The target is an ester cyclase from Cyanophyceae, or possibly one domain of it, with the sequence: MSDLTNKEIVAVFFEIYNNKDYQAMYRYFVPNYYDHSLPQVRSIEDAIAILKKTHASFPDIQVRIDDLIEEDNKVVFRGRFTGTQLGEFAGFPPSGLRVEFEALEIFKLENQKITASWGYWPMTEIIRQINQPSV

The starting nanobody, numbered sequentially along its chain, is: EVQLQESGGGLVQAGGSLRLSCAASGSISSADQAGWYRQAPGKQREVVAVIRKDGTALYVDSVKGRFTISRDNAKNTVYLQMNSLKPEDTAVYYCNVEWEGGSNYREWGKGTLVTVSS

In silico complex, binder last:
């Protein structure tokens, strides 16, 4: 069985994300995965918990990969997310509003597994979309 | 300008059912989504369910399996069937229609009170 490339591993993770197949994450993340952008995420279990919270807030969220760029042992992901806020997010109650936004993540990989990441999510814009006044 | 009118609220015992209707004064067939929201005393208005133009229905976790949203474009009406009601479902229920042209254009009904006694 041939090994996946680093780009292929990141692509598989976003398939896992879209399918909410959290158990499959253990295959592609090291146990002590380190999210440099989320101080509470210091393990694969922590990462799964964050994804579950995201999916509770946006149960129909989907990501489309727009770019994967690899250099050395890092893959840069650029993608577009769409969803509907049906749970609490960032202290805001469920709005029923749709969101669409672009996000970036840098994944570091070693030995066929994601070891660390840096995420750049447009939180101000997401909040603007869910916290709109009535017209 | 489309106007929305809710009906079907009232007092019901826990475990009971109610069906809310939201009649629109004009066509809603082109609306991007319609929804039901609720506001309990002292709390912010929150979404309960939405139904998209293509018929996809989405629910908050607290009502999944108990509530069903539907829309009848021929009657310009949105429905919320509420089963297995709990006291925490007590709120004023508002219907809402969101139109193409951005998320800022929304029409709201005046609300209908649902009280669920234990």

All structures and binding effects described here are computed, and however plausible they seem, none has been measured.

The first substitution, D32S in CDR1, is predicted to be tolerated. The binder's Asp32 only grazes target Arg98, and serine makes no lasting contact, suggesting that the acid contributes little. Elsewhere, binder Val50 settles against target Gly96, while hydrogen bonds from binder Val47 and Trp108 to target Pro94 and Ser134, respectively, disappear. The starting design remains the current lead.

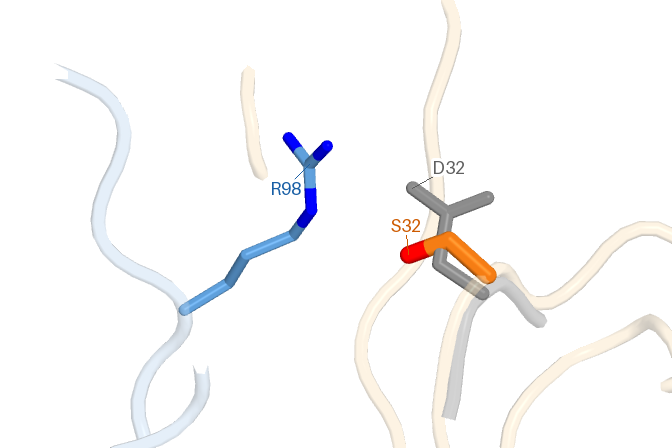
D32S is shown beside target Arg98, with the old side chain in gray, the new one in orange and target residues in blue. Each close-up shows one of several predicted models, with close polar atoms joined by dashes; the description keeps to bonds found in a majority of the models.

Predicted binding is weaker when R52Y in CDR2 is combined with Y105F in CDR3. Binder Arg52 forms a salt bridge with target Asp60 and a hydrogen bond to Thr84, despite lying near the similarly charged target Arg98, whereas binder Tyr105 has no stable contact. Tyrosine cannot supply that salt bridge, which may matter, but the variant has no reliable pose and the two effects cannot be separated. Neither is kept.

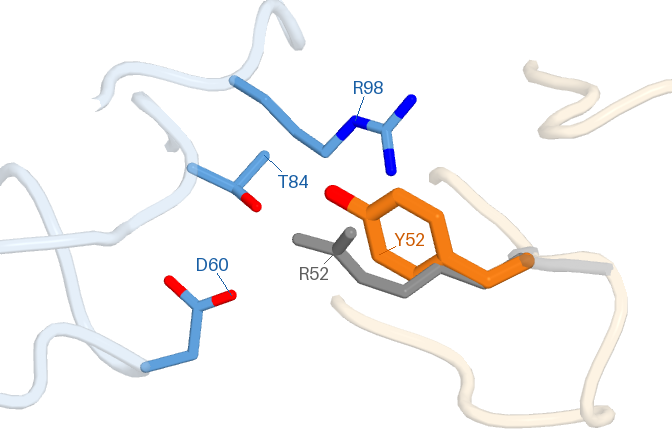
R52Y is shown with target Asp60, Thr84 and Arg98, with the variant laid onto the earlier design's pose.

With E98Y in CDR3, predicted affinity rises. The binder's Glu98 makes no persistent contact, but tyrosine packs against target Leu97, and an uncharged ring is plausibly a better neighbor for leucine than a carboxylate. Binder Val50 and Leu58 also gain packing on target Gly96 and Thr84, respectively, although the Val47 backbone bond and a hydrogen bond from binder Ser103 to target Gln132 are lost. This variant becomes the current lead.

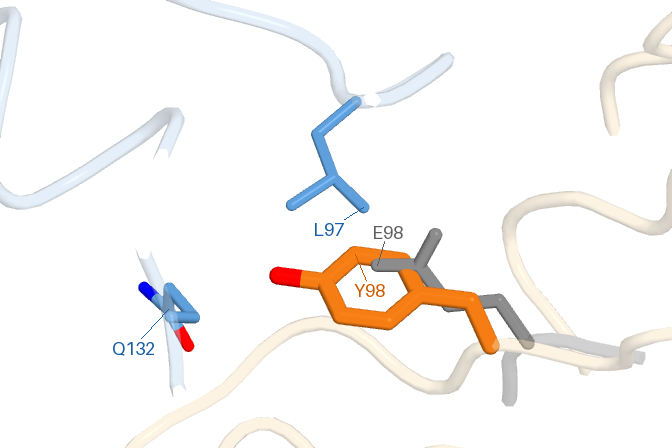
E98Y is shown with target Leu97 and Gln132.

The CDR3 pair Y98V and Y105R is predicted to be strongly advantageous. Direct contacts do not explain this, since valine only brushes target Leu97, against which the tyrosine packed, and neither residue at binder position 105 engages the target steadily. The benefit may come from a resettling of the loop: binder Glu100 now packs on target Arg98, and Gly102 makes a backbone hydrogen bond to target Arg128. Meanwhile, binder Arg52 loses its bond to target Thr84, and binder Val60 leaves target Leu86. Neither substitution can be credited alone, and both are carried into the current lead.

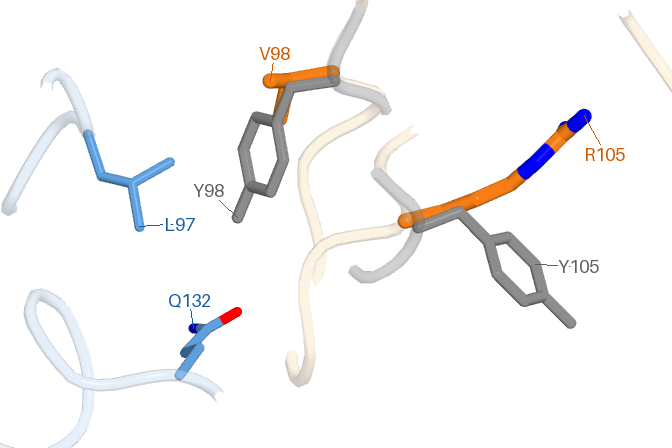
Y98V and Y105R are shown with target Leu97 and Gln132.

Predicted affinity falls for the variant carrying S103V and N104Y, both in CDR3. Binder Ser103 lightly touches target Gln132, a contact that valine does not maintain. Binder Asn104 packs on the same glutamine and shares a backbone hydrogen bond with it, while tyrosine retains only the packing. The bond from binder Gly102 to target Arg128 also goes, so the bulkier pair may disturb the backbone geometry of this loop. The current lead is unchanged.

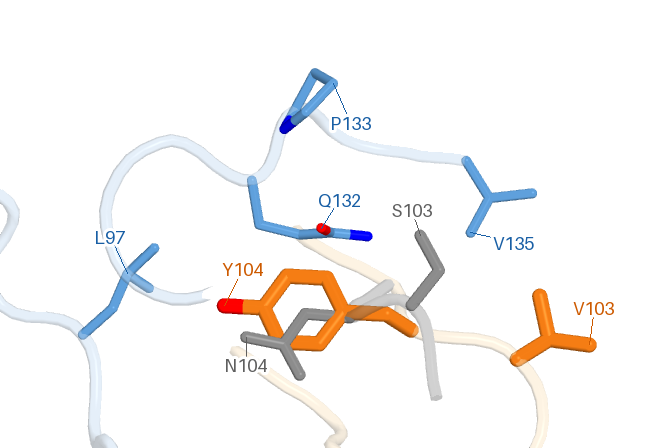
N104Y and S103V are shown with target Leu97, Gln132, Pro133 and Val135.

Together, R52S and N104D are predicted to be severely damaging. In the current lead, binder Arg52 packs on target Arg98 and no longer bridges to Asp60; serine makes no steady contact. Aspartate at binder position 104 gives up the asparagine's hydrogen bond and barely reaches target Gln132. The binder's Glu100 and Gly102 contacts vanish too, and new contacts from its Leu58, Ser103 and Arg106 evidently do not compensate. The pair is discarded.

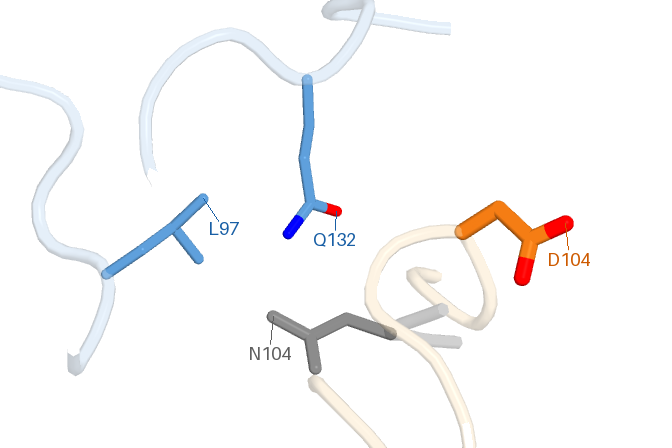
N104D is shown with target Leu97 and Gln132.

R52G alone makes predicted binding much weaker. Removing the binder side chain removes its packing on target Arg98, and in CDR3, Glu100 lets go of that arginine while Asn104 stops packing on target Gln132. Relieving the nearby like charges thus brings no net benefit. Arg52, which is retained, may help to seat CDR3 as well as touching the target itself.

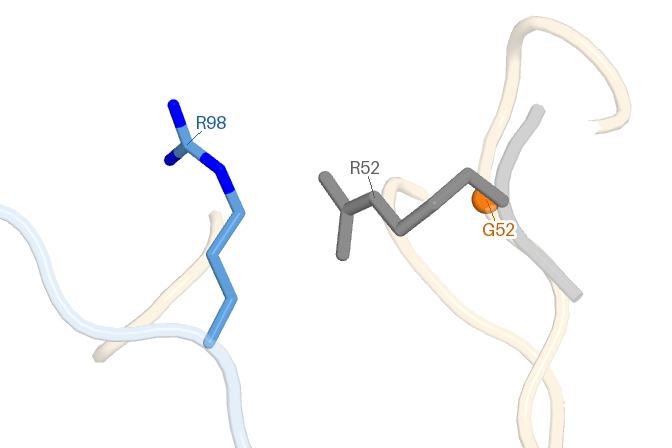
R52G is shown with target Arg98.

A variant with Y59W in CDR2 and E100Q in CDR3 shows a steep fall in predicted affinity. Tyrosine and tryptophan at binder position 59 both merely skim target Leu86. Gln100 exchanges the glutamate's packing on target Arg98 for a hydrogen bond to its backbone, and binder Arg52 recovers its salt bridge with target Asp60. Losing a negative charge near the target arginine could outweigh these gains, though the larger ring at position 59 may also be responsible. Neither substitution is adopted.

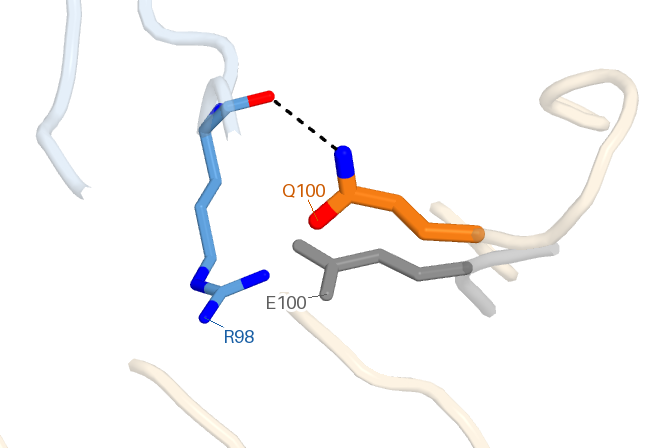
E100Q is shown with target Arg98.

Combining R52W with N104H is predicted to be highly damaging. Tryptophan keeps the binder arginine's packing on target Arg98 and adds Thr84, while histidine preserves the asparagine's interactions with target Gln132 and adds Leu97. Binder Arg106 also gains a hydrogen bond to the backbone of target Ser95. These additions do not account for the outcome, although the loss of the positive charge at binder position 52, or of Glu100's packing on target Arg98, might. The current lead stands.

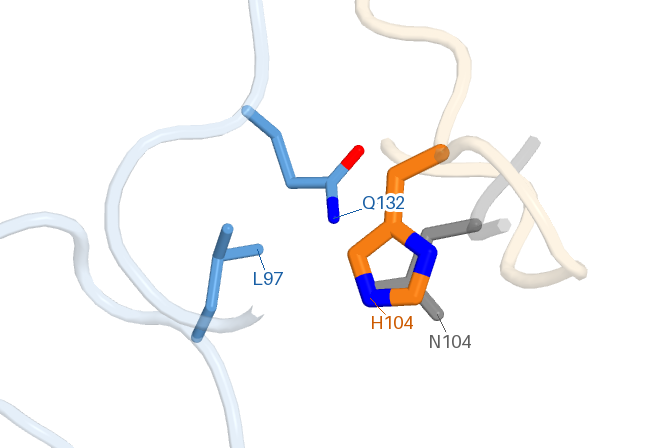
N104H is shown with target Leu97 and Gln132.

Predicted binding is far weaker with L58P in CDR2 and N104D in CDR3. Proline maintains the binder leucine's packing on target Asp60 and Thr84 and extends it to Leu86, but Asp104 has no stable hold on target Gln132. Binder Gln33, Val50 and Arg52 gain contacts, the last a salt bridge to target Asp60, while Glu100 and Gly102 lose theirs. Both variants with N104D therefore show a loosened CDR3, although proline's backbone constraint could also contribute here. The variant is set aside.

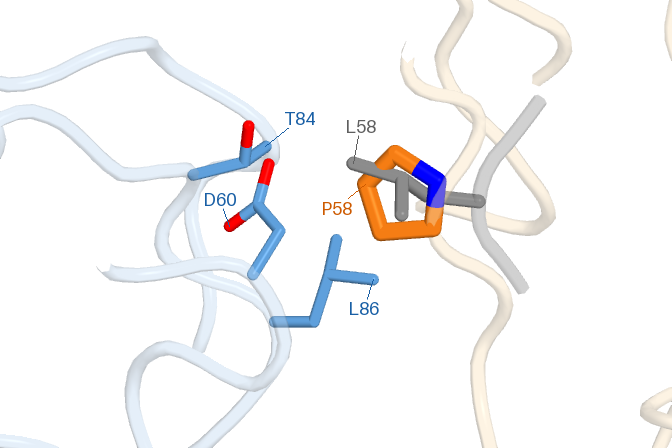
L58P is shown with target Asp60, Thr84 and Leu86.

The single substitution L58N lowers predicted affinity. Asparagine still packs on target Asp60 and adds a hydrogen bond to it, but loses the leucine's contact with target Thr84. Binder Glu100 also leaves target Arg98. An exposed hydrogen bond must compete with water and may be worth less than the nonpolar packing it replaces. Leu58 stays in the current lead.

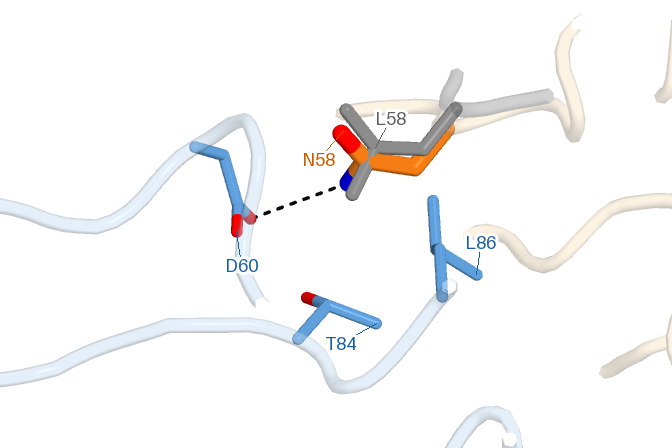
L58N is shown with target Asp60, Thr84 and Leu86.

V98I leaves predicted affinity essentially unchanged. Like valine, isoleucine makes only glancing contact with target Leu97, so the position seems to accommodate either branched hydrophobic residue. Binder Leu58 and Val60 gain packing on target Leu86, perhaps offsetting the loss of the Gly102 hydrogen bond and the Asn104 packing in CDR3. The current lead keeps valine.

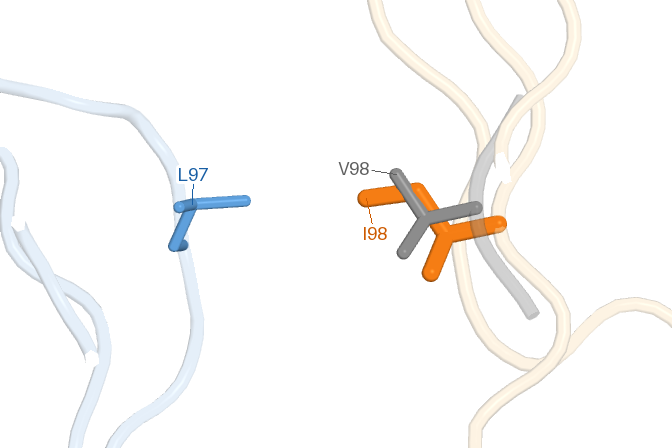
V98I is shown with target Leu97.

When V50S and L58H are made together in CDR2, predicted affinity drops sharply. The pose shifts, with binder position 50 moving from target Gly96 to Leu86, and position 58 from target Asp60 and Thr84 to Pro59 and Leu86. Binder Gln33 and Tyr37 lose their hydrogen bonds to the backbone of target Gly96 and Ser95, respectively, and binder Val47 leaves target Pro94. Tyr37 finds new contacts and binder Arg105 reaches target Val135, but the more polar pair appears to seat this face less well. Both substitutions are rejected.

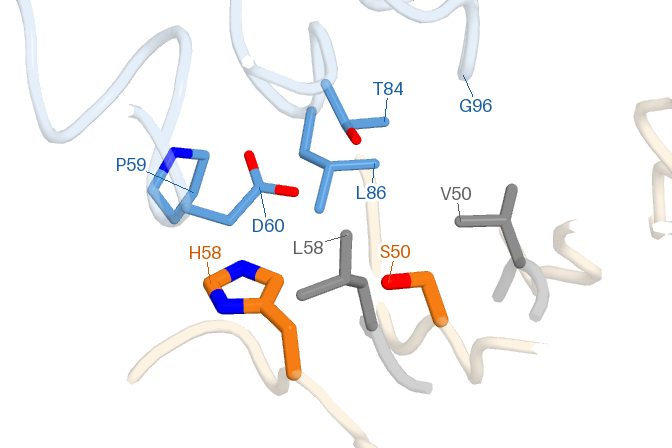
L58H and V50S are shown with target Pro59, Asp60, Thr84, Leu86 and Gly96.

R52D in CDR2 with R106N in CDR3 is predicted to be very damaging. The two binder arginines pack on target Arg98 and Leu97, respectively, and no dependable pose emerges without them, so the new contacts are unknown. Aspartate might seem a natural partner for the target arginine, but both replacements are short and may be unable to reproduce that packing. The current lead keeps its arginines.

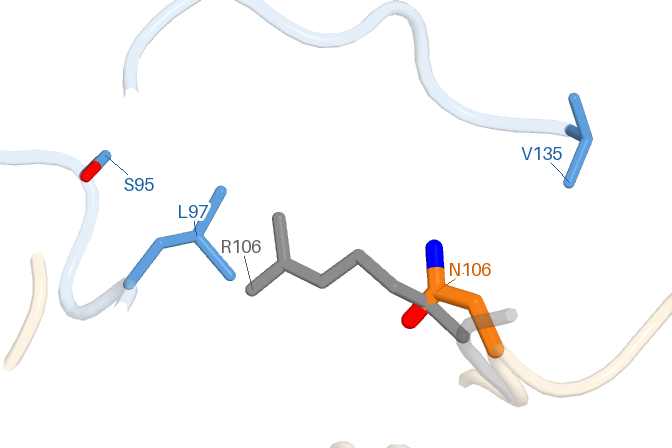
R106N is shown with target Ser95, Leu97 and Val135, with the variant laid onto the earlier design's pose.

On its own, R106S produces much weaker predicted binding. Binder Arg106 lies against target Leu97, whereas serine, in a shifted pose, hydrogen-bonds to the backbone of target Lys20 and packs on Lys20 and Tyr22. The contacts of binder Arg52, Glu100 and Gly102 are lost. This suggests that Arg106 helps to fix the binding orientation, and it is retained.

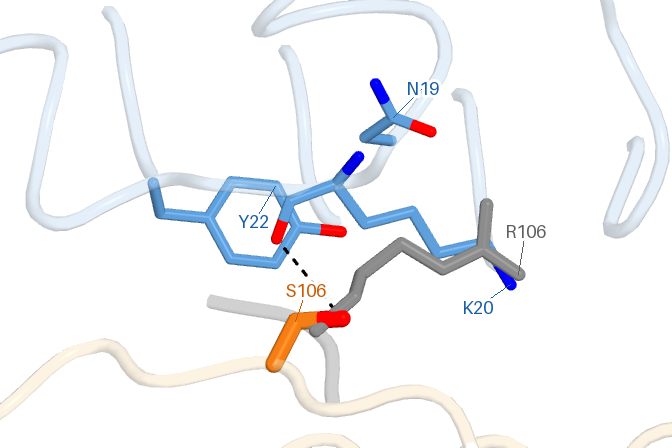
R106S is shown with target Asn19, Lys20 and Tyr22, with the old binder laid onto the new pose.

Predicted affinity falls markedly with R52L. Leucine packs on target Arg98 as the binder arginine did, and binder Gln33 and Trp108 gain hydrogen bonds, yet Glu100 and Gly102 again disengage. Packing alone thus seems insufficient at position 52, where arginine's reach or charge may support the arrangement of CDR3. The substitution is not kept.

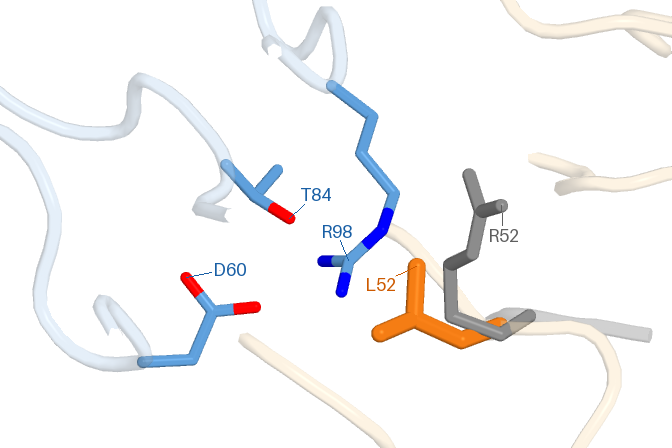
R52L is shown with target Asp60, Thr84 and Arg98.

The pairing of R52S and R106I is predicted to be deeply damaging. The binder adopts a different pose, in which Ser52 has no lasting contact and Ile106 packs on target Ala90 and Phe92 instead of the arginine's partner, Leu97. A hydrophobic replacement does not preserve the original placement in this pair, and neither substitution is carried forward.

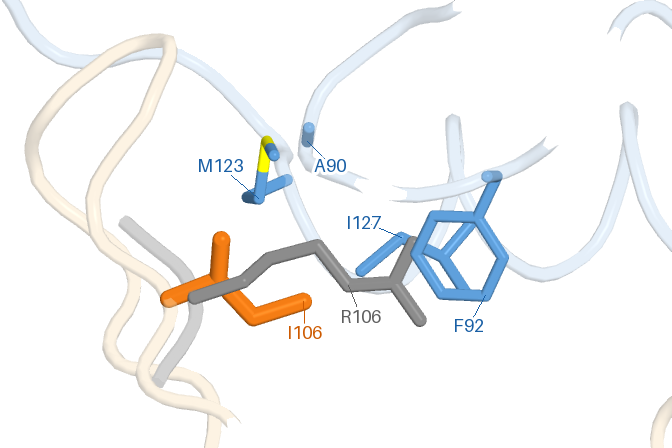
R106I is shown with target Ala90, Phe92, Met123 and Ile127, with the old binder laid onto the new pose.

The best design overall is the variant that introduced Y98V and Y105R, differing from the start by E98V and Y105R. Its interface is confidently modelled and its predicted binding is much stronger than that of the starting nanobody. Its sequence is: EVQLQESGGGLVQAGGSLRLSCAASGSISSADQAGWYRQAPGKQREVVAVIRKDGTALYVDSVKGRFTISRDNAKNTVYLQMNSLKPEDTAVYYCNVVWEGGSNRREWGKGTLVTVSS

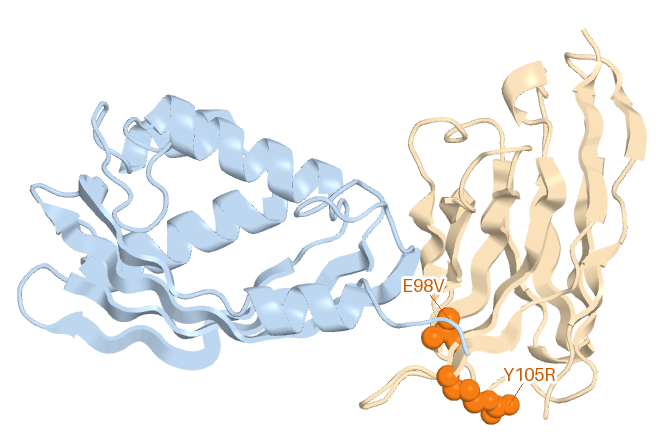
The whole final complex is shown with the target in pale blue, the binder in pale orange and the side chains that differ from the start as orange spheres.

For this target, the predictions favor a binder that grips the stretch from Pro94 to Arg98. Binder Gln33 and Tyr37 supply hydrogen bonds to the backbone of target Gly96 and Ser95, although neither was varied. Nonpolar side chains appear to suit the surrounding surface, with binder Val47 on target Leu86, Pro94 and Gly96, Val50 on Gly96, and Leu58 on Asp60 and Thr84. Arginine is preferred at binder position 52, against target Arg98, and at position 106, against target Leu97. In CDR3, the favored arrangement places Glu100 on target Arg98, with Gly102 and Asn104 making backbone hydrogen bonds to target Arg128 and Gln132. Valine or isoleucine serves at binder position 98, alongside Arg105, whose separate contribution is unresolved.

The predictions argue against replacing Arg52 or Arg106 and against a polar residue at binder position 58. Less certainly, because they were tested only in pairs, they disfavor serine at position 50, neutralizing Glu100, and acidic or aromatic residues at position 104. Extra contacts are not expected to help when they come at the cost of CDR3's hold on target Arg98, Arg128 and Gln132.